The site examined here poses a mixed chemical problem. A greasy patch, formed by L3, I29 and I30 on strands and F41 on a helix, lies among charged groups of both signs: E36, E37 and E44 on one side, R15, K31 and R33 on the other. A binder must cover the patch while giving the charges and the exposed strand polar partners. The target is the Stage 0 sporulation protein A homolog from Eubacteriales, a relative of the response regulator that controls entry into sporulation. Everything reported below, structures and outcomes alike, was computed with a structural model and not measured; the effects are plausible but unverified.

Target sequence: MALIIITDDEPMNLRMTEFLLCKNGYDNIIKARSGEECLSFAPEADLILMDVMMPSMDGLQTFHRLRETGLDTPVVFLTSSEDEETLTEIEATGSDMVSKPFSPEELIASVRKALGEE

Starting nanobody (VHH) sequence: QVQLQESGGGLVQAGGSLRLSCAASGSLDDYHTVGWYRQAPGKQREFVAISQNGKRGHAGSVKGRFTISRDNAKNTVYLQMNSLEPEDTAVYYCNVDLFIDDYWGQGTQVTVSA

Modelled complex:
Amino acid sequence: MALIIITDDEPMNLRMTEFLLCKNGYDNIIKARSGEECLSFAPEADLILMDVMMPSMDGLQTFHRLRETGLDTPVVFLTSSEDEETLTEIEATGSDMVSKPFSPEELIASVRKALGEE
Amino acid sequence: QVQLQESGGGLVQAGGSLRLSCAASGSLDDYHTVGWYRQAPGKQREFVAISQNGKRGHAGSVKGRFTISRDNAKNTVYLQMNSLEPEDTAVYYCNVDLFIDDYWGQGTQVTVSA
């Protein structure tokens, strides 16, 4: 069973995303409230859902730290940003992204793709 | 409502060990997220360790030296701190997250002398 980390500093976002994943058969979940918490579990994860805009260490900084440690865990960014600079940085990572507010179908499709379950 | 009480802090020489305890007034299970955070004077509170879903995570600065554990039957969370260094000096806080609300203890002081 795939272990999925959801990373978001907003508790309600963590719960809503967890609920949607569980409804679709993904019930092995870690909720991380910061990039540091995410990194502490990352070696065990099969997929990371990463909110971009977080205080202190944002999602892109967390991604770069993840890759610096040698982990190639798939990442799907969850973003509400329309900023061209931020979108360019996300694209440069080669990771998929899903814009908030997302439909359940969009999120689950990205999860399945990242896990190679298509 | 959950009330948290930390204990086990104190003064210790560098290289020493301490075990912090956090007693919770309510029932804990593996679904509850429990953690330890610390704050040194003039600094922001920082993540130390977290336990969730049968897994444990530790901040990079303490990995290999500190270990979070929990005893759900006793409603208690622990932090084993080994190989203590002066930069570990801080007030350590216990945290329990119950989704809508999270709960913090009042903290226990750990002081590591050179």

Residues are numbered sequentially along each chain. In the starting model, CDR2 of the binder did much of the work. I50 lay against E37 and F41 of the target, Q52 covered I30 and K31 and hydrogen-bonded to the backbone of K31, N53 hydrogen-bonded to N28 and to the backbone of I29, and K55 reached L3, I30, F41 and E44. Framework residues Y37 and F47 met the helix that carries E36 and E37, and in CDR3 F99 rested on R15. Each variant below carried one replacement in the current lead, which at first was this design.

Variant R56T, in CDR2, was a better predicted binder than the start and became the current lead. Both the original arginine and the new threonine made only slight contact with S40, F41 and E44 of the target, so the contacts do not explain the gain. A shorter, uncharged side chain may simply be easier to accommodate at this edge.

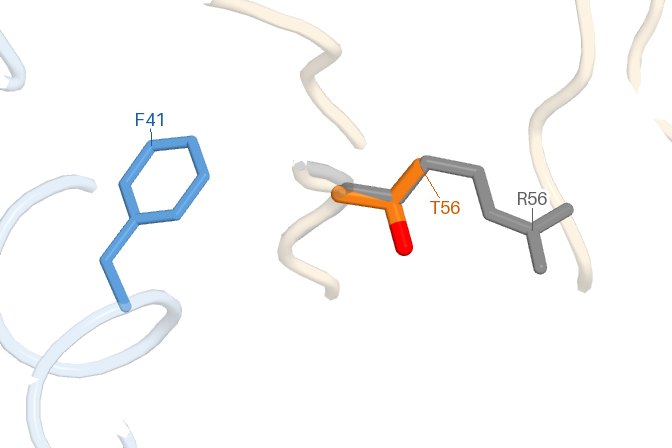
Close-up of R56T beside target residue F41, with the old side chain in gray, the new one in orange and the target in blue. The close-ups each come from a single predicted structure, whose polar contacts are dashed; some don't hold up in repeat predictions, and the text doesn't count them.

Variant G57A, one position further along CDR2, was a far poorer predicted binder, and the R56T design remained the lead. G57 had only grazed S40 and F41 of the target. The added methyl group pressed against both, while the neighboring K55 lost its contact with F41. The likely reason is a lack of room for even a small side chain.

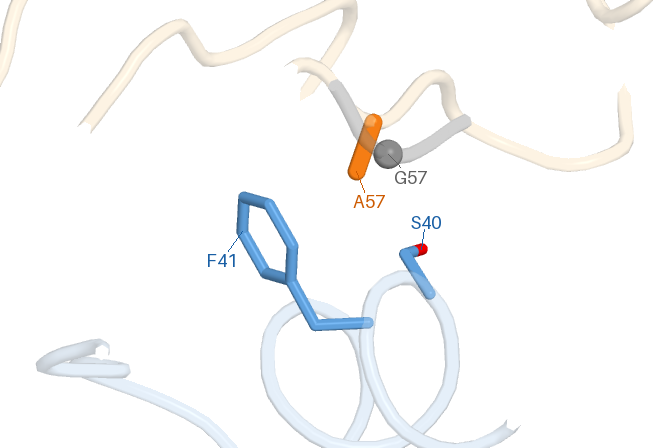
Close-up of G57A with target residues S40 and F41.

Variant N53Y was about as good a predicted binder as the lead, and was not carried forward. The CDR2 asparagine had hydrogen-bonded to the target's N28 and to the backbone of I29. Tyrosine gave up both bonds and lay against I30 instead. Contact between the aromatic ring and this greasy residue probably offset the lost polar contacts.

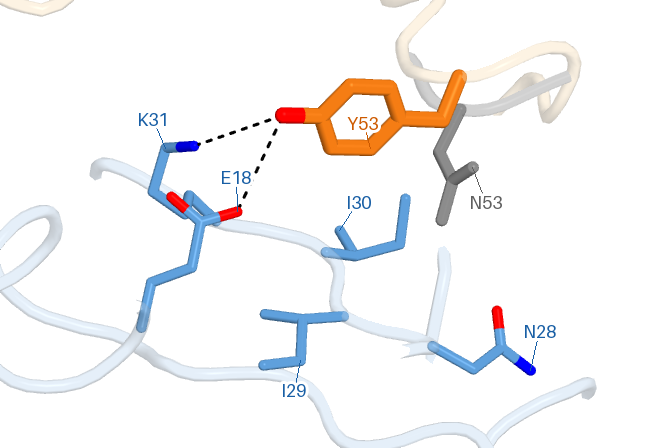
Close-up of N53Y with target residues E18, N28, I29, I30 and K31.

Variant I50H was a far poorer predicted binder, so the lead stood. Histidine still touched E37 and F41, as the CDR2 isoleucine had, but the surroundings suffered: Y37 and N95 of the binder each lost a hydrogen bond to the target's R33, and K55 no longer reached L3. A polar ring is probably a weaker match than an aliphatic side chain for the greasy face of F41.

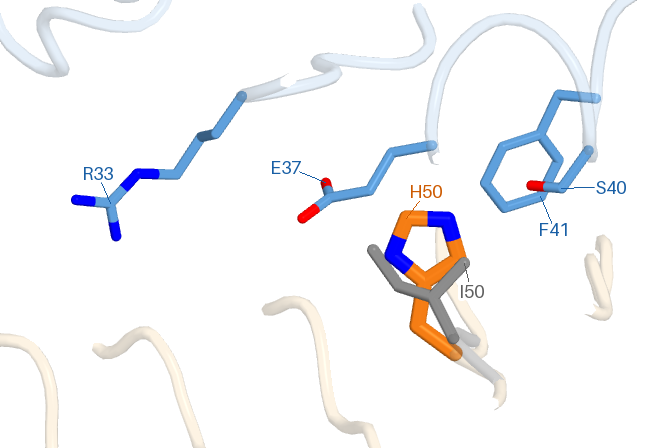
Close-up of I50H with target residues R33, E37, S40 and F41.

Variant T33N, in CDR1, showed little predicted change in binding, and the lead was kept. The binder's T33 had lightly touched R33 of the target; asparagine lightly touched K31 instead. Elsewhere, Y37 lost its hydrogen bond to the target's R33 and F99 its contact with R15. Those losses might have been expected to cost something, and the contacts do not show why they did not. One small polar side chain had replaced another at the rim.

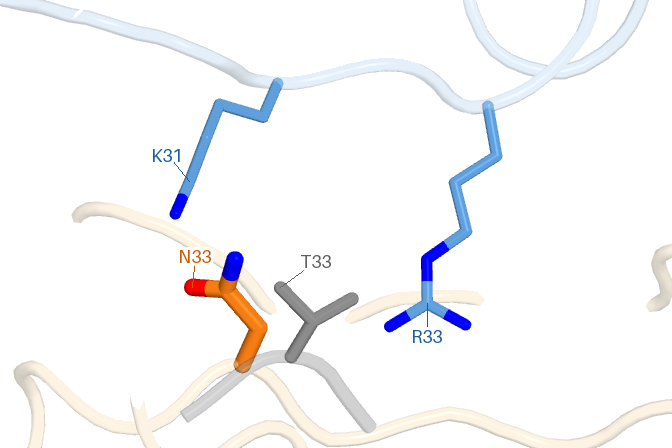
Close-up of T33N with target residues K31 and R33.

Variant G57V returned to the CDR2 glycine and was a far poorer predicted binder; the lead did not change. Valine, like alanine before it, pressed against S40 and F41 of the target. Meanwhile N53 lost its hydrogen bond to N28, and K55 its contact with F41. Again the added bulk seems to have cost more than its own contacts returned.

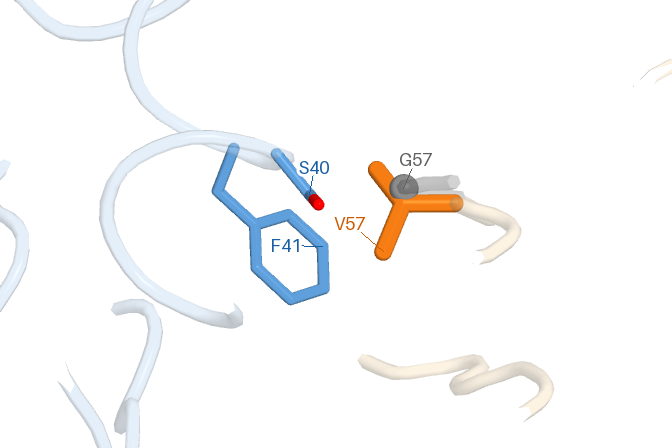
Close-up of G57V with target residues S40 and F41.

Variant I50W was also a far poorer predicted binder, leaving the lead in place. On paper it gained contact: tryptophan spread over I30, K31, A32, E37 and F41 of the target and hydrogen-bonded to S40, whereas isoleucine had met only E37 and F41. The one listed loss was N53's hydrogen bond to N28. The tryptophan is probably too large for this central position, so that a longer list of contacts did not mean a better fit.

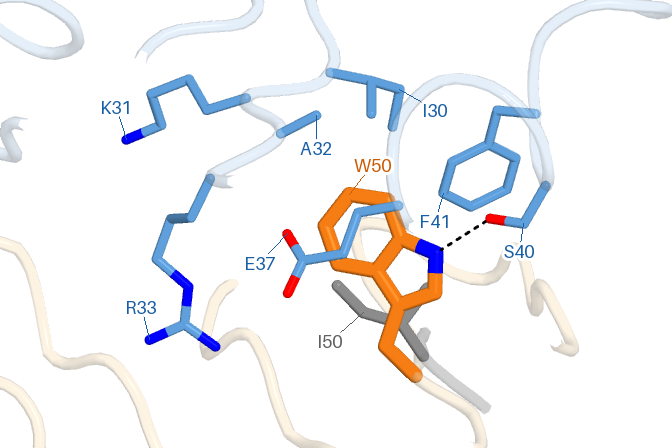
Close-up of I50W with target residues I30, K31, A32, R33, E37, S40 and F41.

Variant I100W, in CDR3, was predicted to bind about as well as the lead, which was retained. Isoleucine had only skimmed the target's R15, while tryptophan lay firmly against M12 and R15. The larger aromatic surface evidently found space here, but the extra contact brought no clear predicted benefit.

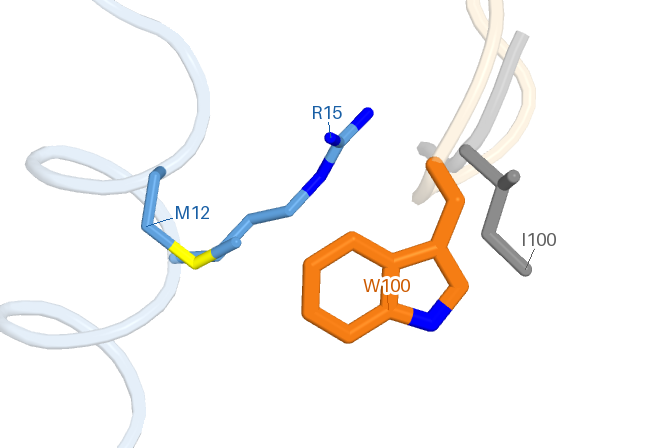
Close-up of I100W with target residues M12 and R15.

Variant G57E was a far poorer predicted binder, and the lead was unchanged. The model could not settle on a reliable placement for this complex, so there are no new contacts to interpret. Glutamate brings both bulk and negative charge to a place where glycine had only brushed S40 and F41, close to the target's E44; either could be to blame.

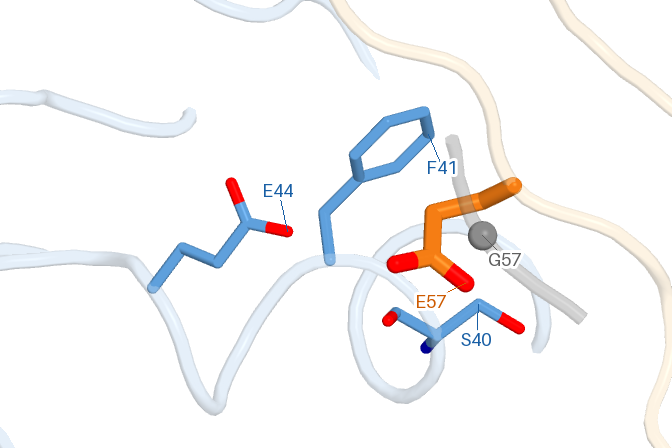
Close-up of G57E with target residues S40, F41 and E44.

Variant D102Y, in CDR3, came out level with the lead as a predicted binder and was not adopted. The aspartate had formed a salt bridge with the target's R33. Tyrosine gave that up and lay against P11 and R33. An aromatic ring can rest on both proline and the long arginine side chain, which probably made up for the missing charge pair.

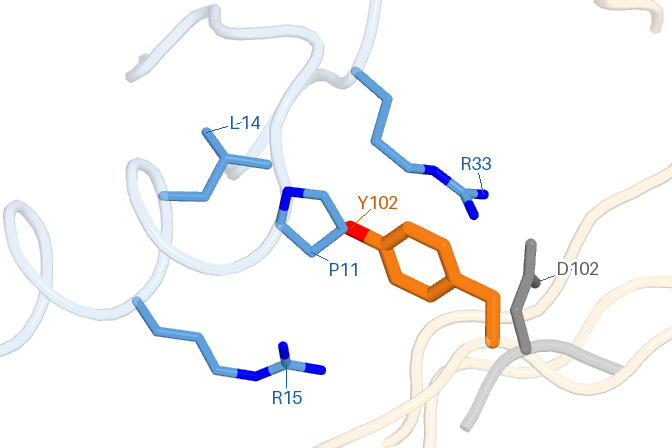
Close-up of D102Y with target residues P11, L14, R15 and R33.

Variant D97T, also in CDR3, was a better predicted binder and became the current lead, now carrying T56 and T97 together. D97 had formed salt bridges with R15 and R33 of the target, whereas threonine only lightly touched R33. I100 gained contact with P11, and I50 lost its contact with E37. Giving up two charge pairs would not normally be expected to help, and the contacts do not account for the gain. Perhaps the aspartate's charge was partly redundant, since D102 can also pair with R33.

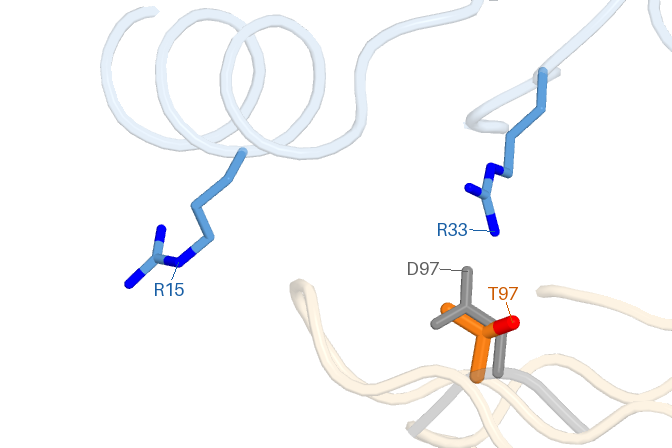
Close-up of D97T with target residues R15 and R33.

Variant K55R was neither a clearly better nor a clearly poorer predicted binder, and the new lead stayed. In CDR2, both lysine and arginine lay against L3, F41 and E44 of the target, and arginine added a salt bridge with E44. The two side chains are both long and positively charged, which fits the similar outcome.

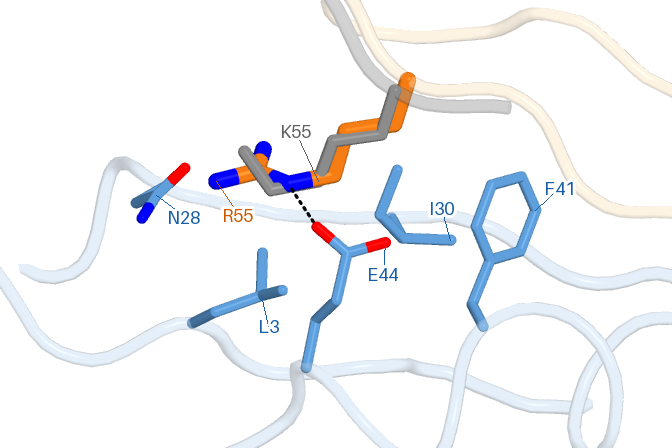
Close-up of K55R with target residues L3, N28, I30, F41 and E44.

Variant Q52N was a far poorer predicted binder than the lead, which was kept. Asparagine preserved the hydrogen bond to the backbone of the target's K31 but lost the glutamine's contact with the side chains of I30 and K31. Around it, K55 gained I30 and a salt bridge with E44 but lost L3, and I50 regained E37. The shorter side chain probably covers too little of the strand.

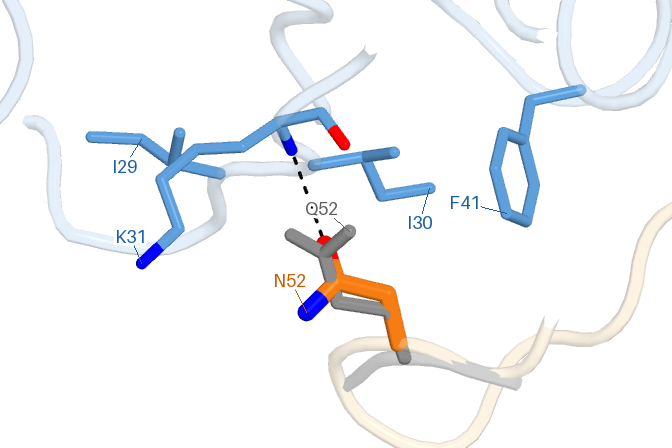
Close-up of Q52N with target residues I29, I30, K31 and F41.

Variant Q52M was likewise a far poorer predicted binder, and the lead held. Here the opposite half of the glutamine's role survived: methionine still covered I30 and K31 but made no hydrogen bond to the K31 backbone. N53 also lost its bond to N28, while Q44 gained one to S56 of the target and K55 gained contact with I30. Length without polarity was apparently not enough.

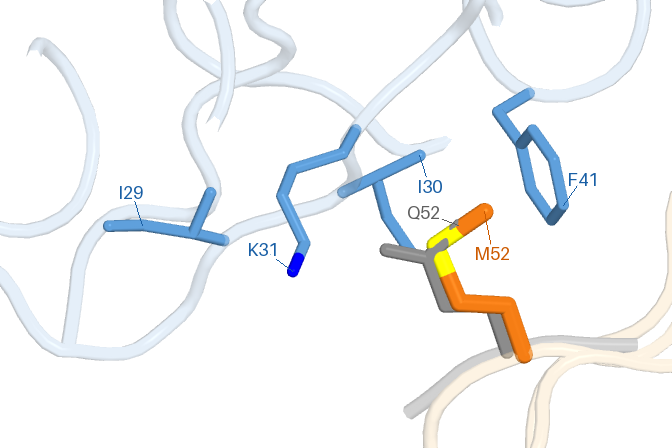
Close-up of Q52M with target residues I29, I30, K31 and F41.

Variant G57Y was a far poorer predicted binder, and nothing was carried forward. The tyrosine lay against I30 and F41 of the target, but F47 lost E36, N53 lost its hydrogen bond to N28, and K55 lost L3. As with the other side chains placed here, bulk probably disturbed a closely fitted region.

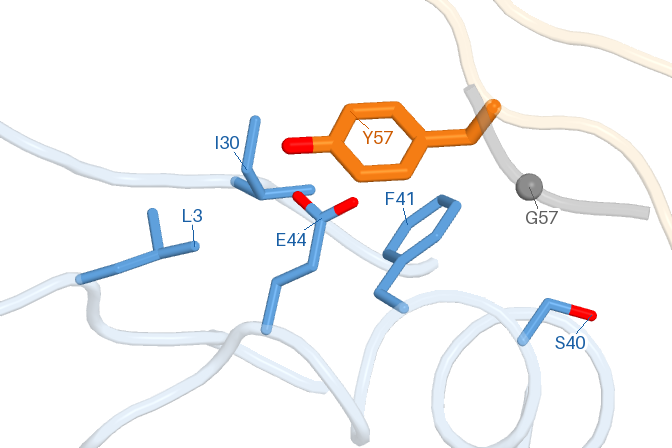
Close-up of G57Y with target residues L3, I30, S40, F41 and E44.

Variant F99Y, in CDR3, was on a par with the lead as a predicted binder and was not adopted. Phenylalanine and tyrosine both lay against the target's R15. The aromatic ring, common to both, is probably what matters for this contact, with the added hydroxyl making little difference.

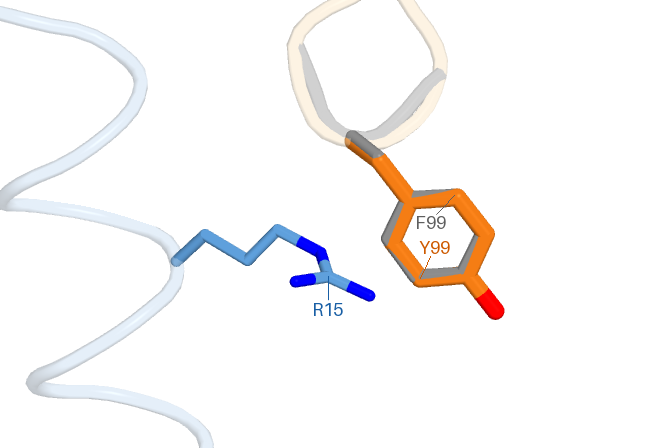
Close-up of F99Y with target residue R15.

The best design overall was therefore the lead carrying R56T and D97T, which was a far better predicted binder than the start.

Final binder sequence: QVQLQESGGGLVQAGGSLRLSCAASGSLDDYHTVGWYRQAPGKQREFVAISQNGKTGHAGSVKGRFTISRDNAKNTVYLQMNSLEPEDTAVYYCNVTLFIDDYWGQGTQVTVSA

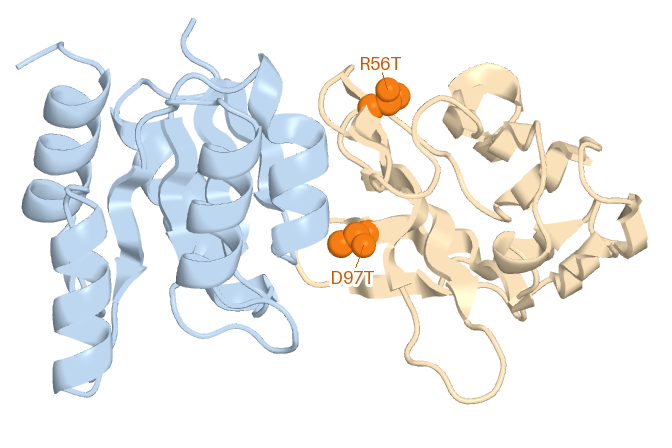
The whole final complex, with the target in pale blue, the binder in pale orange and the replaced positions T56 and T97 as orange spheres.

Taken together, the predictions favor a binder that covers the I30 and F41 patch through CDR2 and meets the arginines through CDR3. Position 52 carries the most exacting demand: a side chain long enough to cover I30 and K31 and polar enough to bond to the K31 backbone, as glutamine is. Position 50 favors isoleucine over a polar ring or a much larger one. Position 57 should remain glycine, since alanine, valine, glutamate and tyrosine were all predicted to be far worse. Position 55 suits a long, positively charged side chain that can reach L3, F41 and E44, and position 99 an aromatic one against R15.

Other positions appear more forgiving. Asparagine or tyrosine served at 53, threonine or asparagine at 33, isoleucine or tryptophan at 100, and aspartate or tyrosine at 102, although these pairs were compared while D97 was still present. Threonine was favored over arginine at 56 and over aspartate at 97, for reasons the contacts leave open. What to avoid is bulk at 57, loss of either half of glutamine's role at 52, and the assumption that more contacts, or more salt bridges, must mean stronger predicted binding.